# Side-chain substitutions in a nanobody against PilZ

The target is the pilus assembly protein PilZ from Pseudomonadota.

Target sequence: MTIENENTSTSAQPDKRSEHRTPMKCKLKVSHPSIGDQIVTTRDISDGGVFLLTENIPMPPVGTVVQGQVQGMGETAPVLKMKIVRMEPAGIGLKFIS

Starting nanobody, numbered sequentially along the chain: AVQLQASGGGFVQPGGSLRLSCAASGFTFSFYSMGWFRQAPGKEREFVSAIFAIRGRPYYADSVKGRFTISRDNSKNTVYLQMNSLRAEDTATYYCAAALFGSIRLNRPEYYDYWGQGTQVTVSS

Modelled complex:
Amino acid sequence: MTIENENTSTSAQPDKRSEHRTPMKCKLKVSHPSIGDQIVTTRDISDGGVFLLTENIPMPPVGTVVQGQVQGMGETAPVLKMKIVRMEPAGIGLKFIS
Amino acid sequence: AVQLQASGGGFVQPGGSLRLSCAASGFTFSFYSMGWFRQAPGKEREFVSAIFAIRGRPYYADSVKGRFTISRDNSKNTVYLQMNSLRAEDTATYYCAAALFGSIRLNRPEYYDYWGQGTQVTVSS
């Protein structure tokens, strides 16, 4: 599959799920108009993405861009933009896009 | 408050070496990928090197690969850039920057959340 990259005409989509994922649990506030603000826990993270445990929350479909903000850092964390790229019964996989 | 304090710049002859440091405070350092960019007068800012937060994987611009080494010390909240075999074209202000977690586009400045003030590197005879 070829992925369209917003800042280049070069088509490249390596399957980033082949990267080694590190188990990492932190709380993330996920925001989108269809779900409001939802607090979820990460299951694991890689350099390019994250898996979120969302089994109790209906999430928008693959392709949707959502915002994320790590909670509990003592100061307001930067807002992450992430695209949903995979849905599983336990949750969703996302790629960081900004 | 978030601070990124770059230091270690200076005047050096071609072929010489310098080690830049960027000390970070005000955020959880181990969650941030770190990058170095540089800008020479009259030129656009360009990517030099980055090191990912989670796996610590380094990444280099082609122009510096083999000459520059990025590293990080999470116990000191500091990222380093060892610059060897310096050339006149390496003359620039070097900026460190921080991005939460990682991105496949760490070579792009718009993916970084915080920026340092920069340190000057001048390579001249």
């Amino acid at each position: 599959m070829t992925i369209e990259n917003e800042n280049t005409s070069t088509s490249a989509q390596p399957d980033k799920r082949s990267e080694h994922r590190t188990p990492m649990k932190c709380k993330l506030k996920v925001s989108h108009p269809s779900i409001g603000d939802q607090i979820v826990t990460t299951r694991d993270i890689s350099d390019g993405g994250v898996f979120l445990l969302t089994e109790n929350i209906p999430m928008p479909p693959v392709g949707t861009v959502v915002q994320g903000q790590v909670q509990g850092m003592g100061e307001t964390a930067p807002v992450l933009k992430m695209k949903i790229v995979r849905m599983e019964p336990a949750g969703i996989g996302l790629k960081f896009i900004s | 408050a978030v601070q990124l304090q770059a230091s270690g710049g200076g005047f050096v002859q071609p072929g010489g070496s310098l080690r830049l440091s960027c000390a970070a405070s005000g955020f959880t350092f181990s969650f941030y990928s770190m990058g170095w960019f540089r800008q020479a007068p009259g030129k656009e800012r360009e990517f030099v090197s980055a090191i990912f937060a989670i796996r610590g994987r380094p990444y280099y611009a082609d122009s510096v690969k083999g000459r520059f080494t990025i590293s990080r010390d999470n116990s000191k909240n500091t990222v380093y850039l060892q610059m060897n075999s310096l050339r006149a074209e390496d003359t620039a202000t070097y900026y460190c920057a921080a991005a939460l977690f990682g991105s496949i586009r760490l070579n792009r400045p718009e993916y970084y959340d915080y920026w340092g003030q920069g340190t000057q590197v001048t390579v001249s005879s």

Every structure and every effect on binding described here comes from computation, not from measurement.

## L100N and F101N

Replacing both L100 and F101 in the binder's CDR3 with asparagine is predicted to be damaging. Neither this design nor the starting nanobody can be placed on PilZ with confidence, so no particular contact explains the result. Trading hydrophobic side chains for polar amides plausibly leaves the loop less surface to bury, but the effects of the two substitutions cannot be separated. The starting nanobody remains the parent, the design on which the next is built.

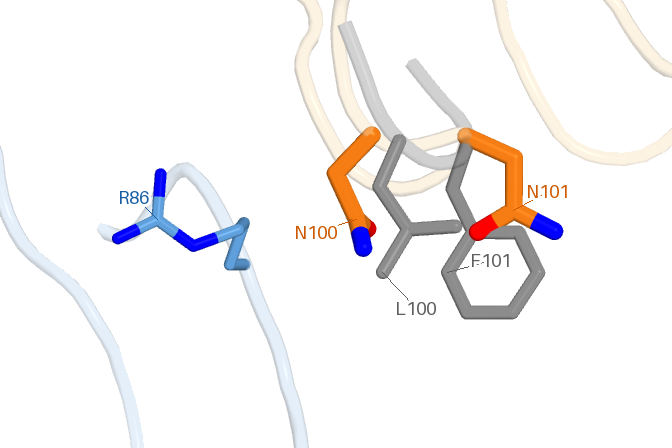
L100N and F101N are shown near target R86, with the old binder laid onto the new pose, old side chains in gray, new ones in orange and the target residue in blue. The close-ups each come from a single predicted structure, whose polar contacts are dashed; the text goes by what most predictions agree on, which may be fewer bonds.

## I54V

The CDR2 substitution I54V is predicted to be tolerated, leaving the design about level with the parent. Valine keeps the branched, nonpolar character of isoleucine with one carbon fewer. The binding mode is uncertain both before and after, so the result says little about what this position needs. I54 is retained.

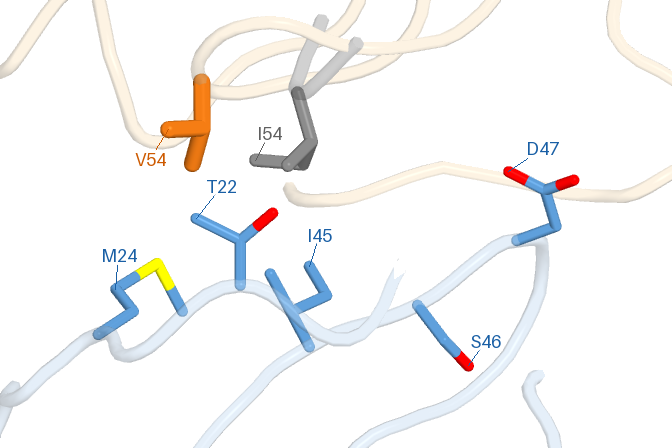
I54V is shown with target T22, M24, I45, S46 and D47.

## R55K and L100I

Together, R55K in CDR2 and L100I in CDR3 are predicted to be harmless, though of no clear benefit. Both are conservative: one preserves a positive charge, and the other rearranges an aliphatic side chain without changing its size. There is still no dependable model of the complex from which to read contacts, and neither substitution is carried forward.

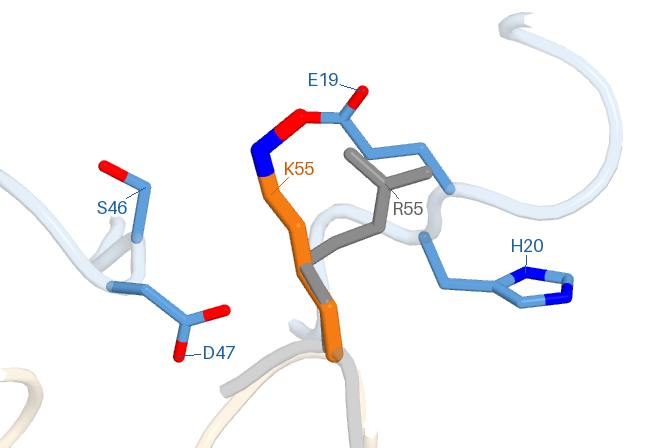
R55K appears beside target E19, H20, S46 and D47, with the old binder superimposed on the new pose.

## G102L

With G102L in CDR3, the design comes out behind in the prediction and is set aside. Its position on the target is unresolved, so contacts offer no explanation. Glycine permits backbone conformations that other residues adopt poorly, and leucine may restrict or crowd the loop.

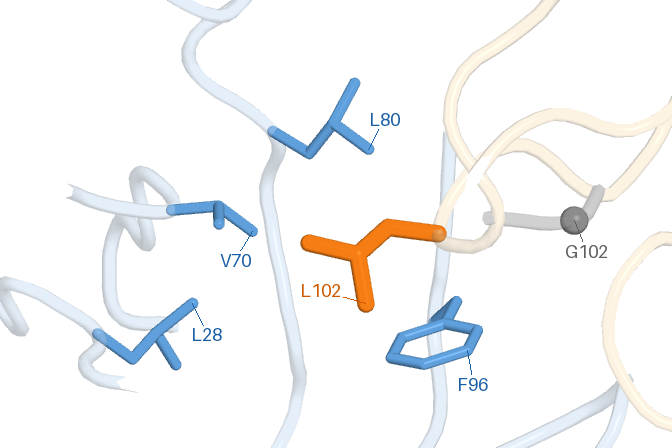
G102L is shown with target L28, V70, L80 and F96, with the old binder laid onto the new pose.

## L100F

The CDR3 substitution L100F is predicted to boost binding greatly. Where the leucine parent has no well-defined placement, this design settles onto PilZ with F100 against target V70, M73, A77, P78 and L80.

These target residues form a nonpolar patch, with V70 and L80 in strands and the rest in the loop between them. A phenyl ring is broader and more rigid than a leucine side chain, and it probably spans the patch more completely. That reading also fits the earlier design containing I100, which is hydrophobic but no larger than leucine. The L100F design becomes the parent.

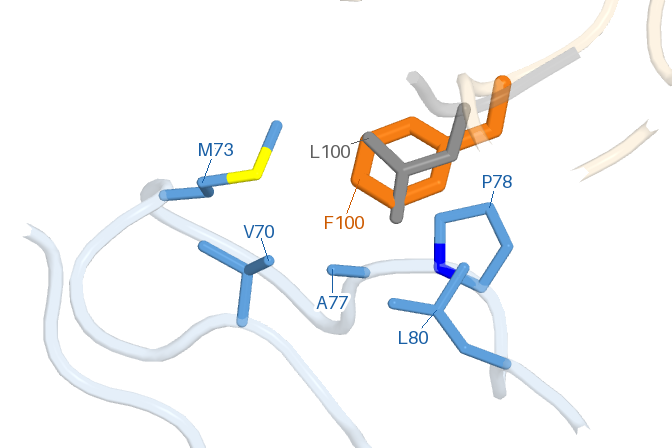
L100F is shown among target V70, M73, A77, P78 and L80.

## I54V in the presence of F100

Made in the new parent, I54V is computed to be unfavorable. Like isoleucine, V54 rests against target I45, S46 and D47 and makes a backbone hydrogen bond to D47. The binder shifts, however, and its R105 loses contact with target S98.

The shorter side chain may need a slightly different seating to reach the same surface, at a cost elsewhere. A substitution that looks neutral in a poorly defined complex can thus matter once the interface takes shape. The parent keeps I54.

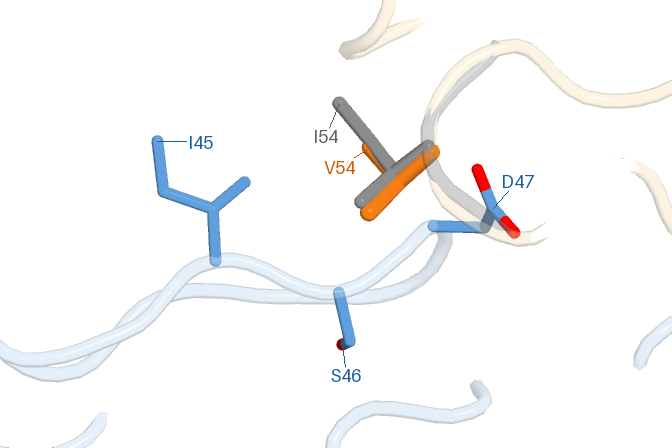
I54V appears against target I45, S46 and D47, with the old binder overlaid on the new pose.

## F101P

Proline in place of F101 in CDR3 is predicted to be severely damaging. In the parent, F101 lies against target I45, V70, L80 and F96, a hydrophobic strand surface that adjoins the patch under the binder's F100. With proline, the nanobody no longer has a reliable placement. Loss of the aromatic ring and the constraint that proline puts on the backbone could both contribute, and F101 stays.

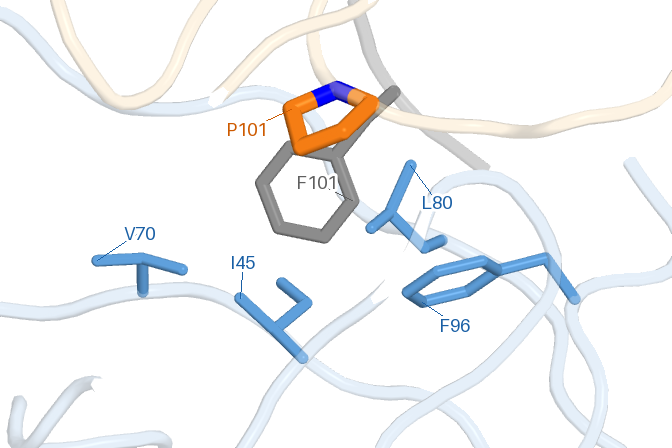
F101P is shown with target I45, V70, L80 and F96.

## R105G

The design with R105G in CDR3 comes out far behind in the prediction and is not kept. R105 leans on target S98, whereas glycine makes no persistent contact. The binder also moves, losing the backbone hydrogen bond from its A53 to target D47. The penalty may reflect a more flexible CDR3 as well as the missing side chain.

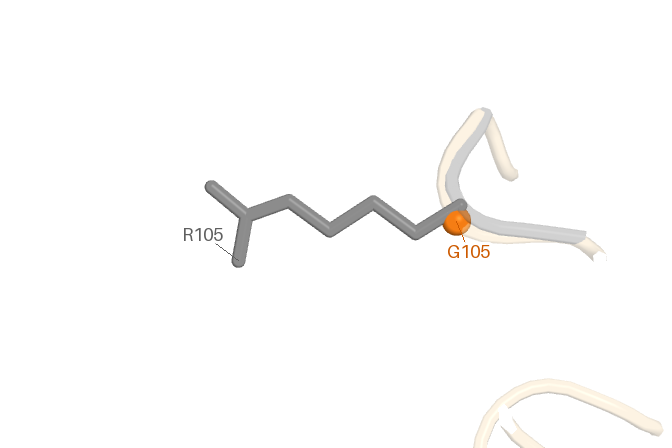
R105G is shown with the old binder laid onto the new pose and no target residue near enough to draw.

## R105S

R105S is also predicted to diminish binding, though less sharply than R105G. Serine only grazes target S98, against which arginine packs. The order of arginine, serine and glycine suggests that reach helps here, and that even a short side chain supports the loop better than none. Nothing in the contacts shows a need for the charge itself. The parent is unchanged.

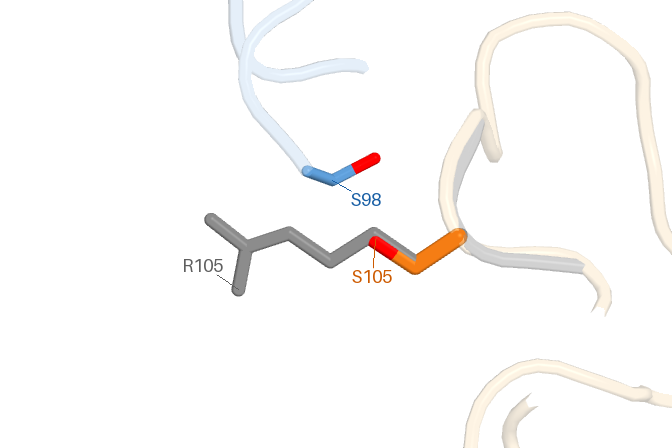
R105S appears near target S98, with the old binder superimposed on the new pose.

## R55S

In CDR2, R55S is predicted to be advantageous. The binder's R55 lies against target R21, bringing two positive charges together, while its backbone hydrogen-bonds to target D47. Serine keeps the backbone bond, removes the charge conflict and adds a side-chain hydrogen bond to D47.

The binder shifts, so that A53 and I54 lose their backbone bonds to D47 and I54 no longer packs against it. Relief of repulsion and the pairing of a hydroxyl with the aspartate apparently outweigh those losses. R55S joins L100F in the parent.

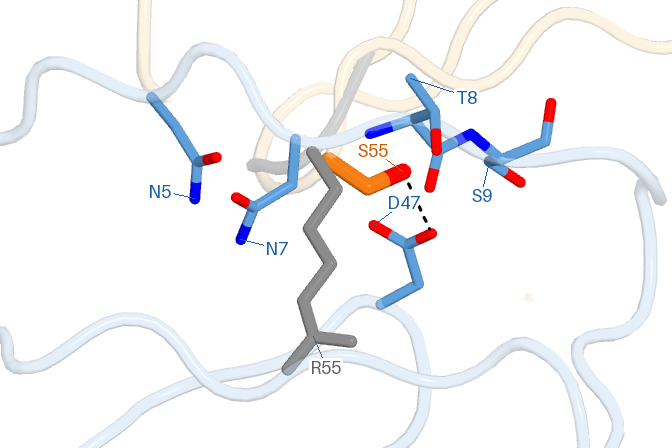
R55S is shown with target N5, N7, T8, S9 and D47, with the old binder laid onto the new pose.

## F52Q

The CDR2 substitution F52Q is predicted to be harmful. Glutamine touches target D47 as phenylalanine does, and a shift of the binder restores the contacts of A53 and I54 with that residue. Elsewhere, CDR3 gives ground: F101 leaves target L80, Y111 leaves target S98, and I104 loses its backbone-to-backbone hydrogen bond with S98. The gains around D47 seem not to repay this loosening, and the substitution is dropped.

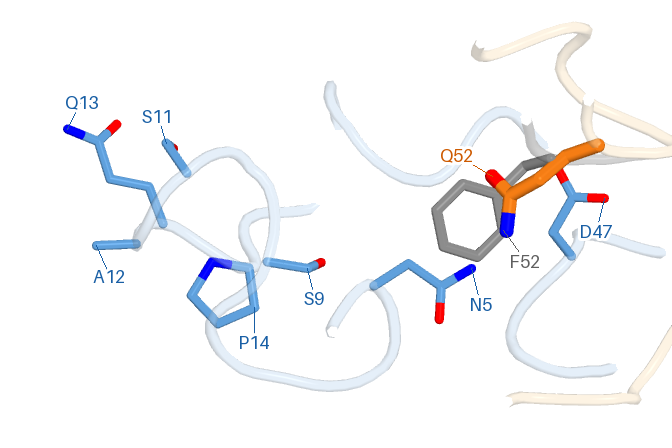
F52Q is shown with target N5, S9, S11, A12, Q13, P14 and D47.

## S55V

Valine at binder position 55 is computed to be highly unfavorable. The backbone bond to target D47 survives S55V, but valine has no hydroxyl to make the side-chain bond. Although the binder moves and A53 and I54 regain their D47 contacts, these do not rescue the design. A branched nonpolar group is probably a poor neighbor for a carboxylate, and S55 is retained.

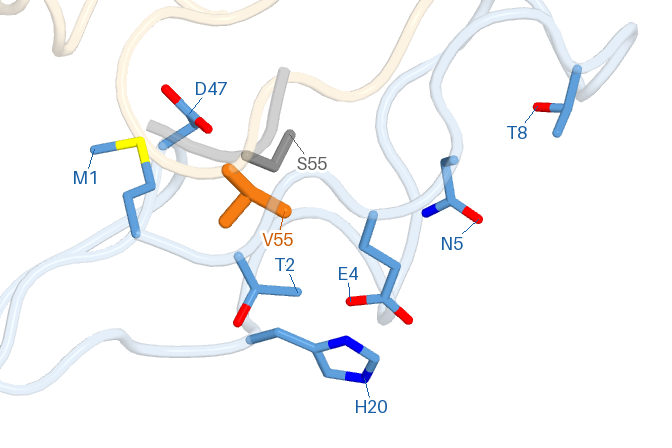
S55V is shown with nearby target residues, including N5, T8, H20 and D47.

## S55D

S55D is predicted to diminish binding greatly. Aspartate keeps the backbone bond to target D47 and touches target H20, but it replaces the serine hydroxyl with a negative charge close to that of D47. In the shifted complex, the binder's I104 loses both its packing with target F96 and its backbone bond with S98.

Charge of either sign appears awkward at this position, since arginine meets target R21 and aspartate meets target D47. The parent keeps its neutral serine.

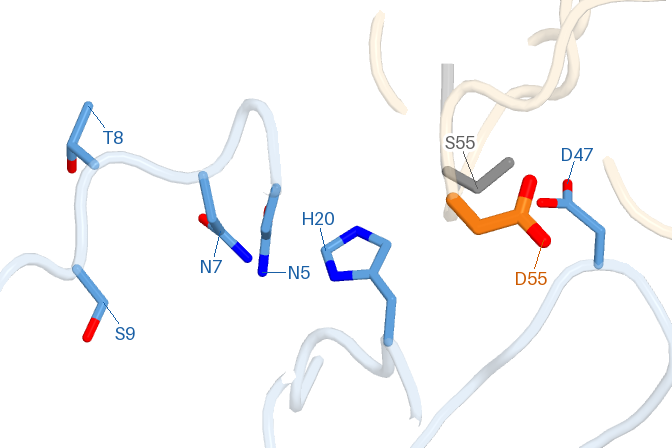
S55D appears with target N5, N7, T8, S9, H20 and D47.

## R57Y and P58V

The CDR2 pair R57Y and P58V comes out behind in the prediction. R57 touches target S18, whereas tyrosine finds no lasting partner, and position 58 has none as either proline or valine. As the binder shifts, I54 gains a backbone bond to target D47, but I104 loses its hold on target F96 and S98. The lost arginine contact or a change in loop shape without proline could be responsible. Neither substitution is carried forward.

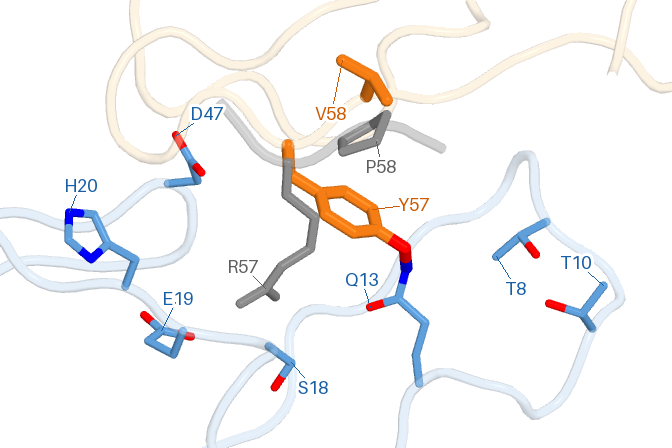
R57Y and P58V are shown with target T8, T10, Q13, S18, E19, H20 and D47.

## S55G

Removing the serine side chain through S55G is predicted to be very harmful. Glycine merely brushes target H20, and both the side-chain and backbone bonds to target D47 disappear. The binder moves, and the backbone bond between its I104 and target S98 is lost too. Small size and lack of charge therefore seem insufficient at position 55. The series points to the hydroxyl as serine's advantage, and S55 stays.

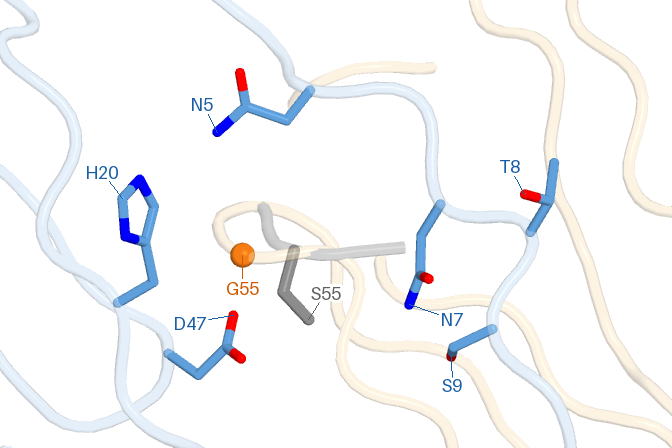
S55G is shown with target N5, N7, T8, S9, H20 and D47.

## I54V and F100P

Combining I54V in CDR2 with F100P in CDR3 is computed to be strongly unfavorable. The binder shifts, with V54 still resting on target I45 and S46. P100 reaches only target P78, giving up the contacts of the phenyl ring with V70, M73, A77 and L80. This makes F100P the likelier main cause, but I54V alone is also unfavorable in an earlier parent, and the pair does not separate their effects. Both are discarded.

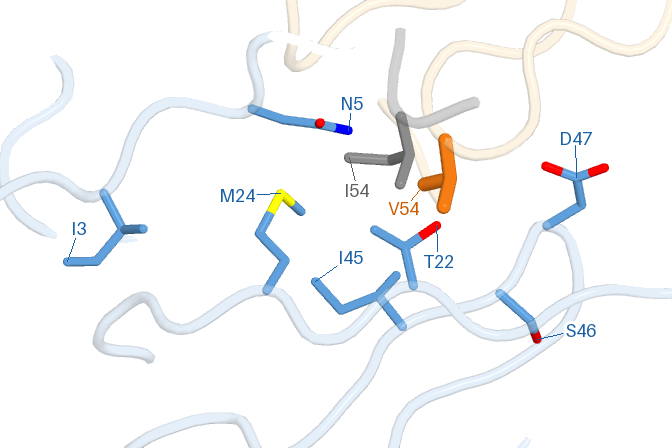
I54V is shown with target I3, N5, T22, M24, I45, S46 and D47.

## F52T and S55D

The design carrying F52T and S55D in CDR2 is predicted to diminish binding. T52 keeps the contact with target D47 and adds a hydrogen bond to it. D55 packs against target S46 and D47 and bonds to the D47 backbone, but the two carboxylates remain close. In the shifted complex, binder I54 gains a backbone bond to D47 and Y59 meets target M1 and I3, while I104 loses its backbone bond with target S98.

The setback is smaller than with S55D alone, which suggests that threonine partly offsets the cost of the aspartate. The parent is nevertheless unchanged.

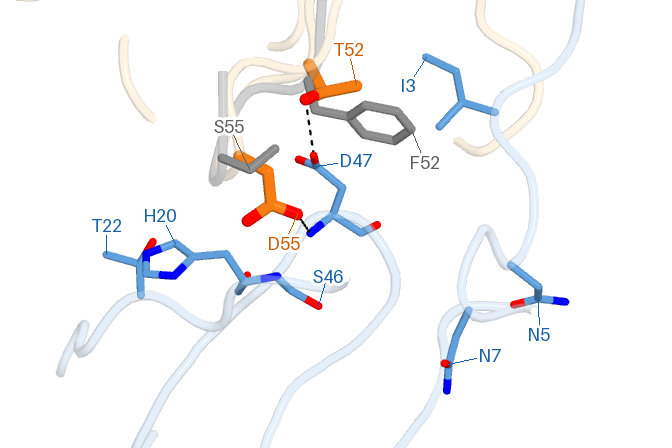
F52T and S55D appear with target I3, N5, N7, H20, T22, S46 and D47.

## S33N and F52T

Pairing S33N in CDR1 with F52T in CDR2 is predicted to be helpful. Position 33 makes no steady contact with PilZ as either serine or asparagine. Threonine adds a hydrogen bond to target D47 where phenylalanine offers only packing, so D47 now engages both T52 and S55. The binder adjusts, bringing I54 back against D47 and R57 into a salt bridge with target E6.

A second hydroxyl beside the aspartate is a plausible source of the gain. F52T is not tested alone in this parent, however, and N33 could contribute indirectly through the shape of the loops. Both substitutions enter the parent.

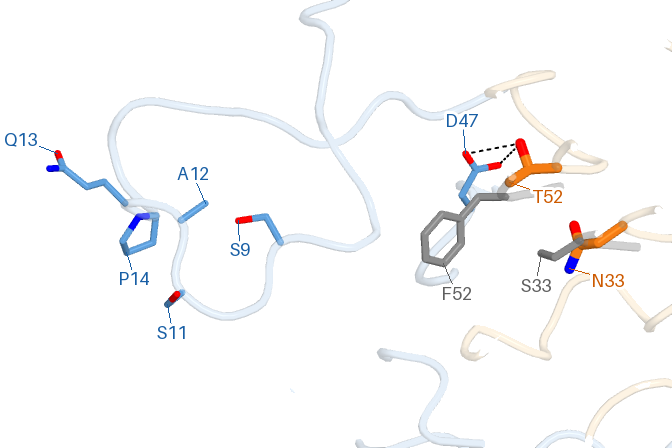
S33N and F52T are shown with target S9, S11, A12, Q13, P14 and D47.

## F27S

The CDR1 substitution F27S is predicted to be tolerated, with little net change. F27 only skims target E75, and serine has no stable contact. The binder's T28 exchanges its hydrogen bonds to E75 for packing against target M73, A1 gains a backbone bond to E75, and R57 loses its salt bridge with target E6. These peripheral changes appear to balance, and the parent keeps F27.

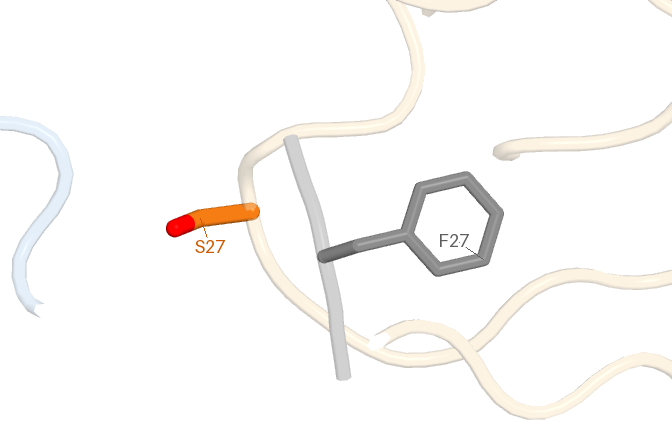
F27S is shown with the old binder overlaid on the new pose and no target residue close enough to draw.

## The design with S33N, F52T, R55S and L100F

The best design of the series carries these four substitutions. It comes out far ahead of the starting nanobody in the prediction, and its interface is modelled with confidence.

Final sequence: AVQLQASGGGFVQPGGSLRLSCAASGFTFSFYNMGWFRQAPGKEREFVSAITAISGRPYYADSVKGRFTISRDNSKNTVYLQMNSLRAEDTATYYCAAAFFGSIRLNRPEYYDYWGQGTQVTVSS

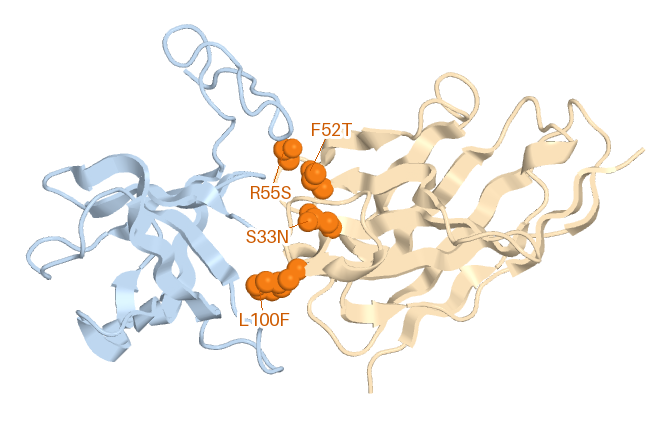
The whole final complex is shown with PilZ in pale blue, the nanobody in pale orange and the side chains that differ from the start as orange spheres.

## What PilZ wants from a binder

Above all, the predictions favor large aromatic side chains at binder positions 100 and 101. F100 covers target V70, M73, A77, P78 and L80, and F101 extends that cover to I45 and F96. Leucine at 100 fares much worse, and every design with proline or asparagine at these positions falls behind.

Around target D47, the predictions favor small, neutral hydrogen-bond donors: serine at 55 and, with less certainty because it enters alongside N33, threonine at 52. Between them, isoleucine is preferred to valine at 54, against target I45 and S46. Glutamine at 52 is best avoided, as are charged residues, valine and glycine at 55.

Binder I104 packs against target F96 and I97 and pairs its backbone with S98, which Y111 also touches. Designs that lose this backbone bond consistently fall behind, even when they gain contacts at D47. Arginine is favored over serine or glycine at 105, although it has no steady contact in the final complex. In CDR1, F31 adds hydrophobic contact with target M24 and M73, while the polar links from T28 to target E75 and from CDR2's R57 to target E6 appear exchangeable. Overall, the predictions favor a binder that fills the hydrophobic patch and offers hydroxyls to D47 without pulling CDR3 away from S98.